The target is a HIT domain-containing protein from Malassezia, possibly a single domain of it: MTSHLLDRLKSHDDRRMPRGECVFCDIIERRQPAYIVAETDDVIAFLDVLPIRAGHTLVVPKSHVKSISDLSPKQSASLMLNVVSVARTMEKAFGITGLQVAANQEYAQAVDHVHFHIVPAPLPSGSSSPLEKYNTQGTLQLMGRRDELGDEEGEDLANRMRTATGTLAKL

The starting design is a two-helix minibinder of 71 residues: SLEALIAELQKQIRLHQEGVEAWEAMLQRKRDKGTATPNSEEYIQGNIDLGLKRIREFEILLEEAQAELAQ

Folding the sequences together gives this model.
């Protein structure tokens, strides 16, 4: 009897950190609100609350794994399918084709839980040249100034992404 | 031990209750500001419902553990 209860508890707490020890685990477990834009059995995607640019989205495996190199083949495959799905969602939701996809391991990794950043490129309006359109310094500016995501903007961006995700086949 | 399992289950219930309260506060703030939309309310309510489902799952396990302890 006791081993049955322990098995059910372990299954429910598969590689989750306690509250306050990992903000991504808290979001995954709904212990902390977030603007969740997509979710599968193994992966969750939500808006970054300190976005580099509007729509900056994090794609995160639900299991608490610190380093990309520690992901299992199954986790890796599921994660990348969802990174691609969110990128396509972002294109449709915001009418863009330019974006950056990046993940940090140890170096510049602020949260000790694997996450991919998907960051919309700046809008090209006001640009008169193709080089300025995609600003080559944009590749170097993943560390840009961040303002906290406001509630109204967060809801608007997330709703647009969730709507676009429903248009794309669920993975 | 069974007592340790009970304590952990009680902790998990408390943590998820705090999460549900945070989601409910988010919903109330949007209603107070007049910025709640049907889509935003559905989204927030869905997350409240998931939190409540997890709490109920833990409550069922807690009741089972307490019944075993009483034997």
């Amino acid at each position: 009897m006791t081993s049955h209860l322990l098995d059910r508890l372990k299954s429910h707490d598969d590689r989750r950190m306690p509250r306050g020890e990992c903000v991504f685990c808290d979001i995954i477990e709904r212990r902390q609100p977030a603007y969740i834009v997509a979710e599968t059995d193994d992966v969750i995607a939500f808006l970054d609350v300190l976005p580099i640019r509007a729509g900056h989205t994090l794609v995160v495996p639900k299991s608490h794994v610190k380093s990309i190199s520690d992901l299992s083949p199954k986790q890796s495959a599921s994660l990348m399918l969802n990174v691609v799905s969110v990128a396509r969602t972002m294109e449709k939701a915001f009418g863009i084709t330019g974006l950056q996809v990046a993940a940090n391991q140890e170096y510049a990794q602020a949260v000790d839980h694997v996450h991919f950043h998907i960051v919309p490129a700046p809008l090209p309006s006001g640009s008169s040249s193709p080089l300025e359109k995609y600003n080559t310094q944009g590749t170097l500016q993943l560390m840009g100034r961040r303002d906290e995501l406001g509630d109204e903007e967060g809801e608007d961006l997330a709703n647009r992404m969730r709507t676009a995700t429903g248009t794309l086949a669920k993975l | 031990s069974l007592e340790a399992l009970i304590a952990e289950l009680q902790k998990q219930i408390r943590l998820h209750q705090e999460g549900v309260e945070a989601w409910e506060a988010m919903l109330q703030r949007k209603r107070d500001k007049g910025t709640a939309t049907p889509n935003s309310e559905e989204y927030i309510q869905g997350n409240i419902d998931l939190g409540l489902k997890r709490i109920r799952e833990f409550e069922i396990l807690l009741e089972e553990a307490q019944a075993e302890l009483a034997q």

The site takes in the target's N-terminal helix, with exposed L5 and L9, an arginine-rich stretch leading into the P33–I36 loop, and a helical surface bearing D151, E155 and R162. All structures and binding effects described here are computed, and none has been measured. Each candidate is compared with the parent sequence, the best design so far, and mutations always refer to the binder.

## Candidate 1: L2F

L2F is predicted to impair binding. The leucine, at the start of the first helix, only grazes the target's T2. The mutant cannot be placed reliably, and so slight a contact does not explain why.

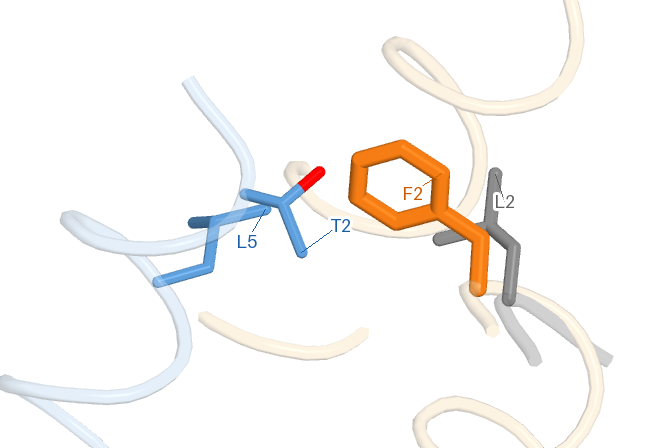
L2F near the target's T2 and L5, with the old side chain gray, the new one orange and target residues blue. Only one of the repeated predictions is pictured each time, with dashes for its possible hydrogen bonds; a bond that most other predictions lack is treated as absent in the text.

## Candidate 2: L9F, E68D

Together, L9F and E68D are predicted to be damaging. The parent's L9 meets the target's L9, while E68 rests on the target's M1 and hydrogen-bonds to T2. No dependable complex emerges; the ring may crowd its partner, or aspartate may fall short.

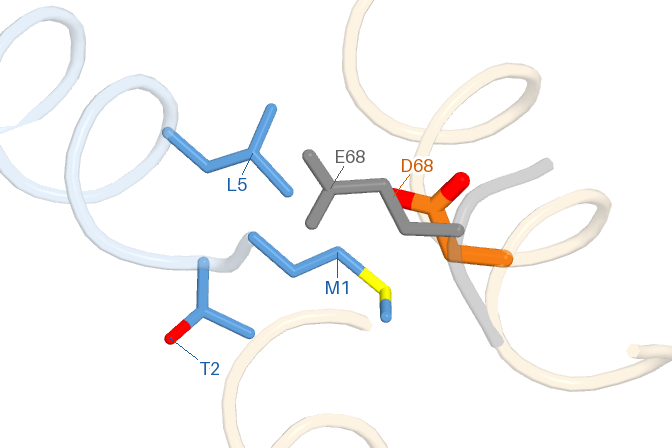
E68D beside the target's M1, T2 and L5.

## Candidate 3: L5R, R29P, N47Y, E57L

The set L5R, R29P, N47Y and E57L is predicted to impair binding, leaving the arrangement uncertain. Arginine brings charge against the target's L5 and L6, proline forfeits a salt bridge to its D151 and may disrupt the first helix, and tyrosine replaces a hydrogen-bond partner of its R30. Any of these could contribute.

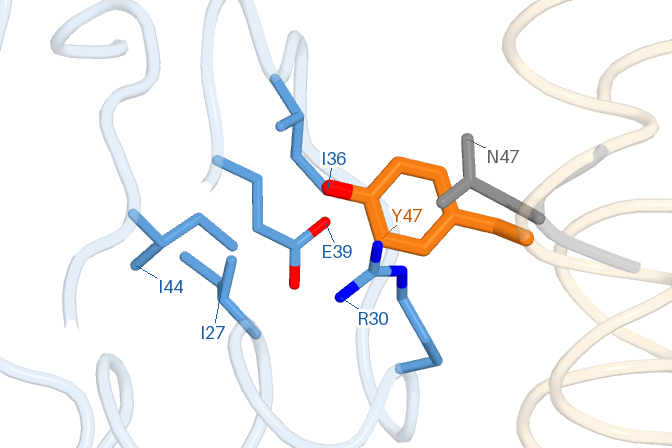
N47Y laid onto the parent's pose, near the target's R30 and I36.

## Candidate 4: L5M, H16R, R54L, F58V

Combining L5M, H16R, R54L and F58V is predicted to be damaging. No convincing complex forms, but several liabilities are plausible. Arginine at 16 would face the target's R31, leucine at 54 cannot pair with its E29, and valine offers its L9 less surface than F58 does.

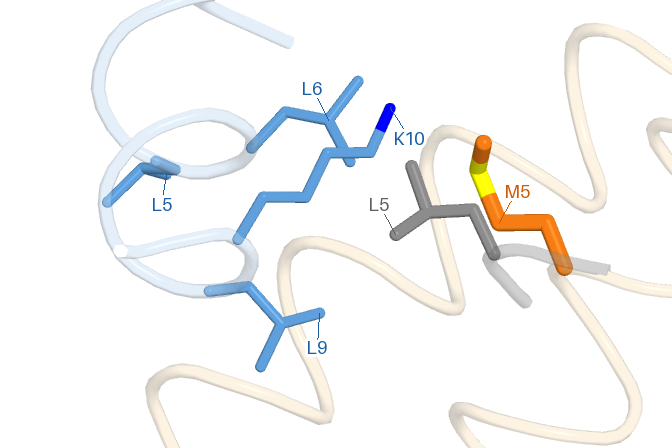
L5M among the target's L5, L6 and L9.

## Candidate 5: R54N

R54N alone is predicted to impair binding. R54, in the second helix, engages the target's E29 through packing, a salt bridge and a backbone hydrogen bond. The mutant's placement is unresolved, suggesting that this parent relies on contacts that a short, neutral amide cannot maintain.

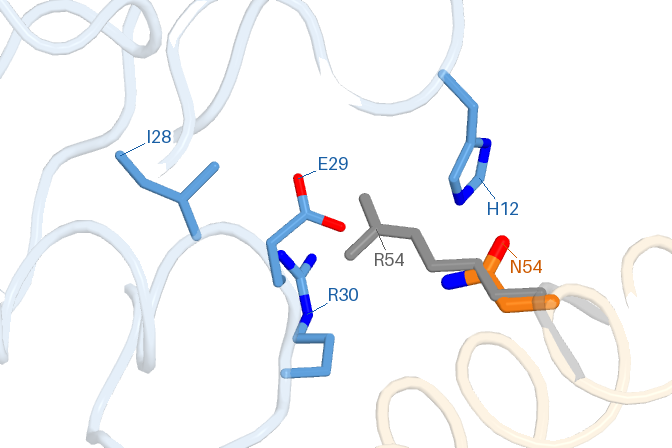
R54N laid onto the parent's pose, near the target's E29 and R30.

## Candidate 6: S40A, Y43F, E64L, E68D

S40A, Y43F, E64L and E68D are jointly predicted to be damaging, with no reliable binding geometry. They alter second-helix contacts with the target's E155, A34–I36 backbone, R8 and T2, respectively. Three remove polar groups, but their effects cannot be separated here.

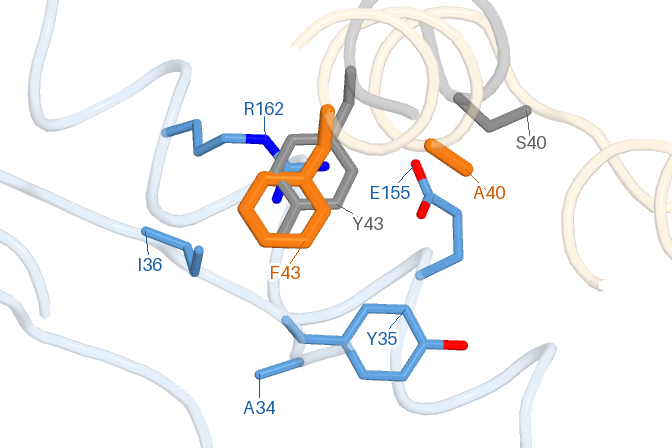
Y43F and S40A laid onto the parent's pose, near the target's A34, I36 and E155.

## Candidate 7: Y43F

By itself, Y43F is predicted to impair binding. Y43 lies against the target's I36 and R162 and hydrogen-bonds to the backbone of A34 and I36. Phenylalanine lacks only the hydroxyl, yet its complex is uncertain, so that group probably helps seat this parent.

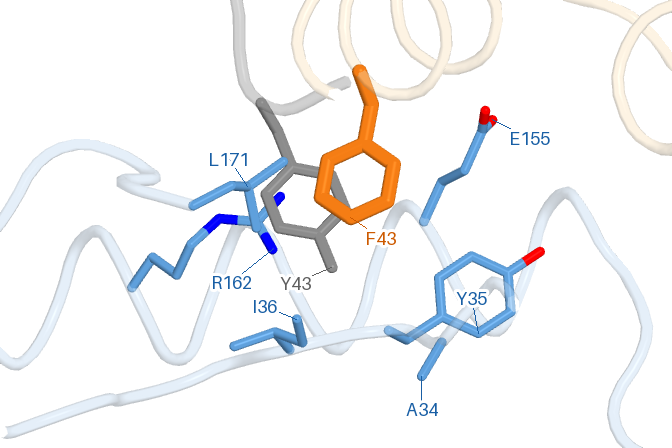
Y43F beside the target's A34, I36 and R162.

## Candidate 8: Y43I

Y43I is predicted to be damaging, again without a trustworthy placement. Isoleucine offers neither ring nor hydroxyl to the target's A34–I36 segment. Taken with the phenylalanine result, this suggests that hydrophobicity alone is insufficient here.

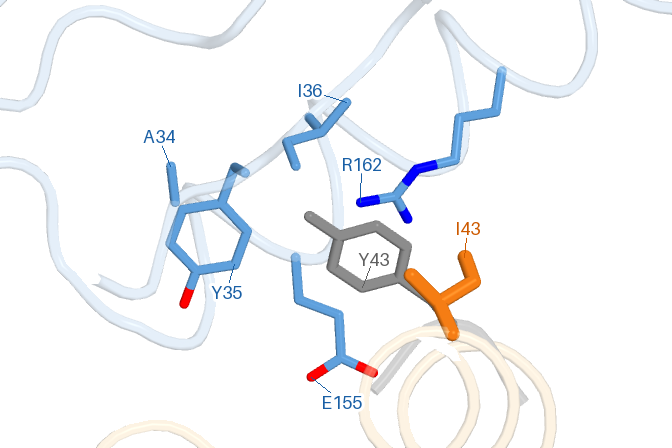
Y43I beside the target's A34, I36 and R162.

## Candidate 9: Q12V, E18N

Q12V with E18N is predicted to improve binding greatly. In the first helix, Q12 brushes the target's R31, whereas valine brushes its D13 and R16. Asparagine gives up E18's salt bridge to the target's R19 and finds no lasting partner. These contacts do not explain the gain. Both mutations enter the parent sequence.

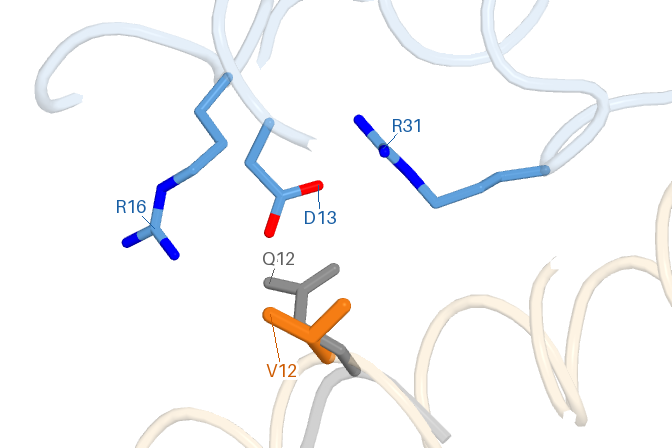
Q12V near the target's D13, R16 and R31.

## Candidate 10: N39D, Y43F, N47E, E64K

The combination of N39D, Y43F, N47E and E64K is predicted to impair binding, and the binder sits differently. D39 approaches the target's like-charged E152, and K64 loses the salt bridge to its R8. F43 trades backbone hydrogen bonds for packing on the target's Y35, E155 and N159. E47 exchanges a hydrogen bond to the target's R30 for a salt bridge to R162, apparently too little compensation.

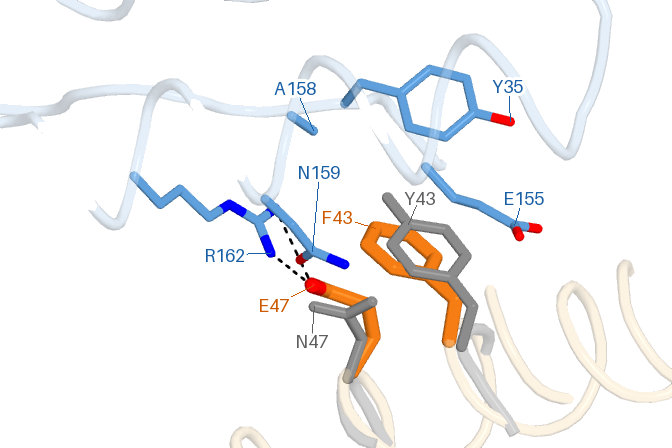
Y43F and N47E near the target's Y35, E155 and R162, with the old binder laid onto the new pose.

## Candidate 11: L2A, L5I, N47T, E57T

L2A, L5I, N47T and E57T are predicted to be severely damaging, and the complex is poorly defined. The parent's L5 nestles against the target's L5, L6 and L9, and N47 hydrogen-bonds to its R30; the other two positions make marginal contact. Three new β-branched residues may disturb both these fits and the helices.

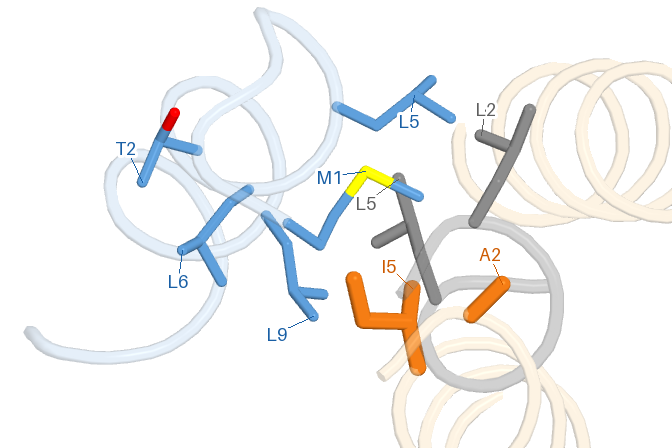
L5I and L2A near the target's T2, L5, L6 and L9.

## Candidate 12: E8R, S40I, E57L, L61I

A large impairment of binding is predicted for E8R, S40I, E57L and L61I together. Isoleucine cannot reproduce S40's hydrogen bond to the target's E155, and it reshapes the side chain at 61 that meets its R8. E8 and E57 make only glancing contacts. With no credible complex, the cause remains open.

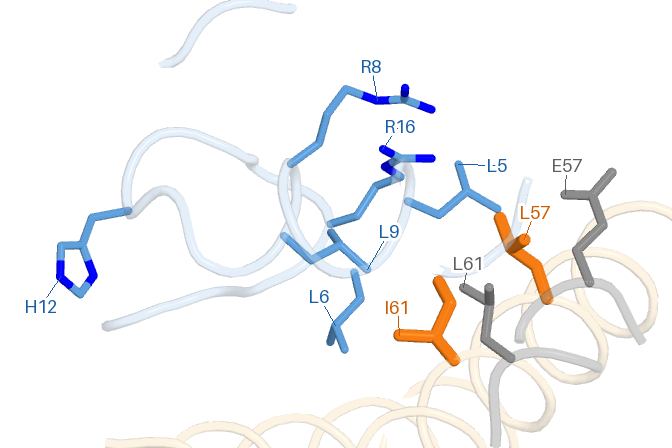
L61I and E57L near the target's R8, L9 and H12.

## Candidate 13: L9F, R54N

Pairing L9F with R54N is predicted to be damaging. F9 reaches the target's L5 as well as L9, but N54 gives up packing on its H12 and the salt bridge to E29. Elsewhere, the binder's E8 gains a salt bridge to the target's R19, while E64 loses its own to the target's R8. The losses appear to outweigh the added contacts.

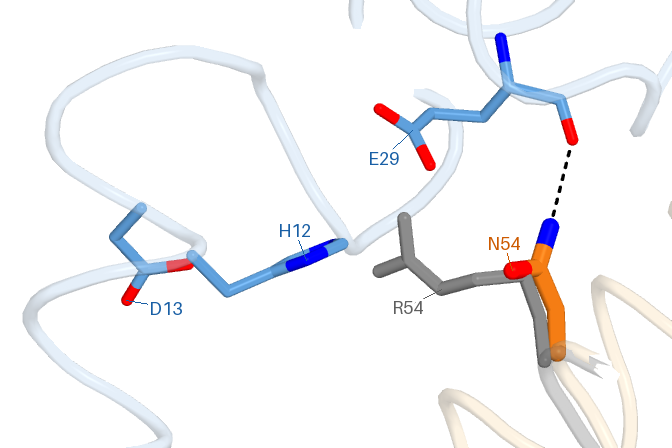
R54N near the target's H12, D13 and E29.

## Candidate 14: E8R

E8R on its own is predicted to be advantageous. Glutamate scarcely meets the target's L9, whereas arginine forms a salt bridge with its D14, hydrogen-bonds to the M17 backbone and lies along M17 and R19. The binder's L9 also reaches the target's M17, and K11 bonds to the backbone of its R19 and G20.

This grip on the loop seems to outweigh the like charge of the target's R19 and the loss of Y43's backbone hydrogen bonds. E8R joins the parent sequence.

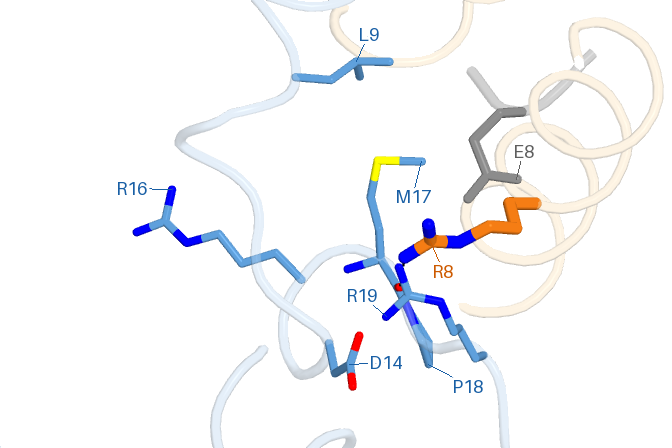
E8R against the target's D14, M17 and R19.

## Candidate 15: V12Q, E64K

V12Q plus E64K is predicted to impair binding severely, with no well-supported placement. V12 now rests on the target's P18, a nonpolar contact that may suit glutamine less. Lysine at 64 would turn a salt bridge with the target's R8 into repulsion. Either could be responsible.

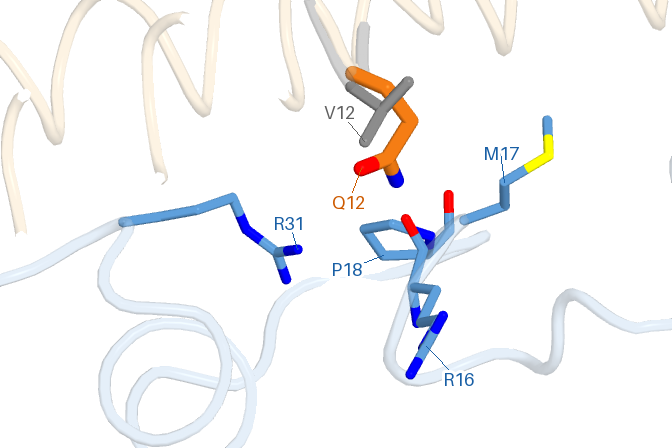
V12Q laid onto the parent's pose, near the target's M17 and P18.

## Candidate 16: R8E, K11R, V12Q, N18E

R8E, K11R, V12Q and N18E are predicted to be highly damaging. Three of them undo the accepted mutations, and all the contacts that R8, K11 and V12 make with the target's D14–G20 loop are put at risk. The resulting complex is uncertain, consistent with that loop having become an anchor.

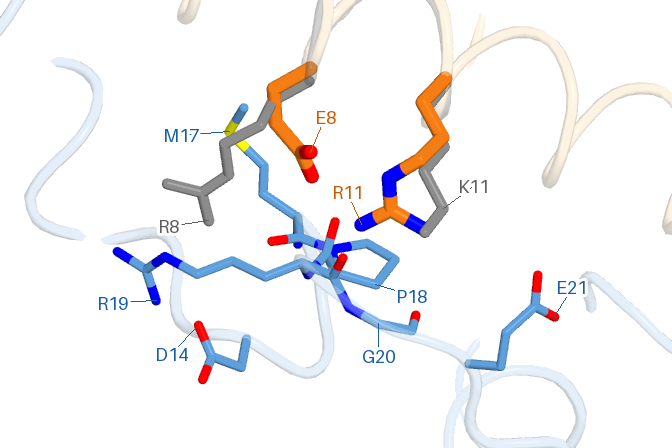
R8E and K11R laid onto the parent's pose, near the target's D14, M17, R19 and G20.

## Candidate 17: L2M, N39K, R54N, L61F

Together, L2M, N39K, R54N and L61F are predicted to improve binding. Where the leucines made little or no contact, M2 packs against the target's M1 and L5, and F61 covers its L5, R8, L9 and M17. K39 only skims the target's T163. The binder's K11 loses its hydrogen bonds, while Y43 regains one to the target's A34.

In this parent, R54 no longer pairs with the target's E29 and instead lies near its R16, so asparagine may now relieve repulsion. No single mutation can be credited, and all four are kept.

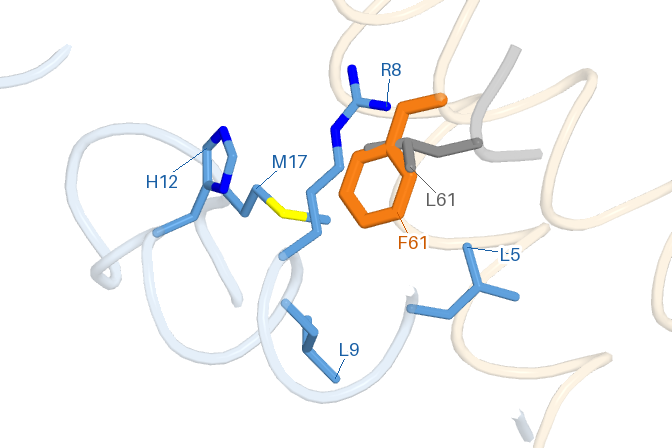
L61F among the target's L5, R8, L9 and M17.

## Candidate 18: A22Y, K33N, N47E, F61A

A22Y, K33N, N47E and F61A are predicted to be very damaging, and no reliable complex results. Alanine at 61 removes the ring covering the target's L5, L9 and M17, while tyrosine may crowd its P33. N47E alters a hydrogen-bond partner of the target's R30, and K33N removes a positive charge near its D151 and E152. Their shares of the loss are unknown.

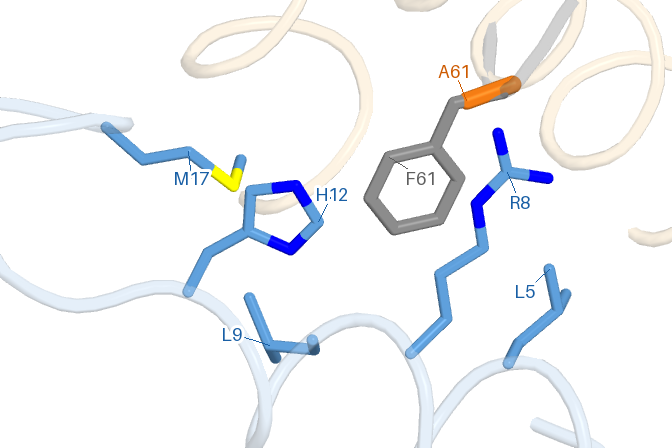
F61A laid onto the parent's pose, near the target's L5, L9 and M17.

## What the target asks of a binder

Candidate 17 is the best design overall, carrying L2M, E8R, Q12V, E18N, N39K, R54N and L61F. Its interface is modelled with confidence, and its predicted binding is far better than the starting design's.

Final sequence: SMEALIARLQKVIRLHQNGVEAWEAMLQRKRDKGTATPKSEEYIQGNIDLGLKNIREFEIFLEEAQAELAQ

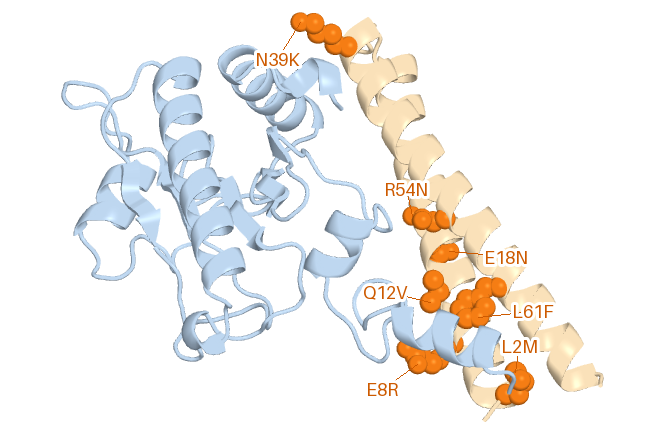
The final complex, with the target pale blue, the binder pale orange and the side chains that differ from the start as orange spheres.

The predictions favor a nonpolar cluster, made of the binder's M2, L5, L9, V12, F58 and F61, over the target's M1, L5, L9 and M17. Beside it, they favor arginine at binder position 8, lying along the target's M17 and R19 and bonding to the loop backbone. This is the only gain traced to a single mutation.

In the middle of the site, the favored binder keeps small A22 and aromatic W23 against the target's P33, N47 bonded to its R30, and tyrosine at 43, whose hydroxyl can reach the A34–I36 backbone. Around the edges, the binder's R29 and K30 pair with the target's D151 and E155, and its E57 and E64 with the target's R16 and R8.

The predictions argue against replacing Y43 with a purely hydrophobic residue. Less directly, since these changes come in groups, they disfavor lysine at 64, phenylalanine at 9, replacing N47 and shrinking F61. Position 54 depends on its surroundings: arginine is favored while it pairs with the target's E29, but appears dispensable once that pairing is gone.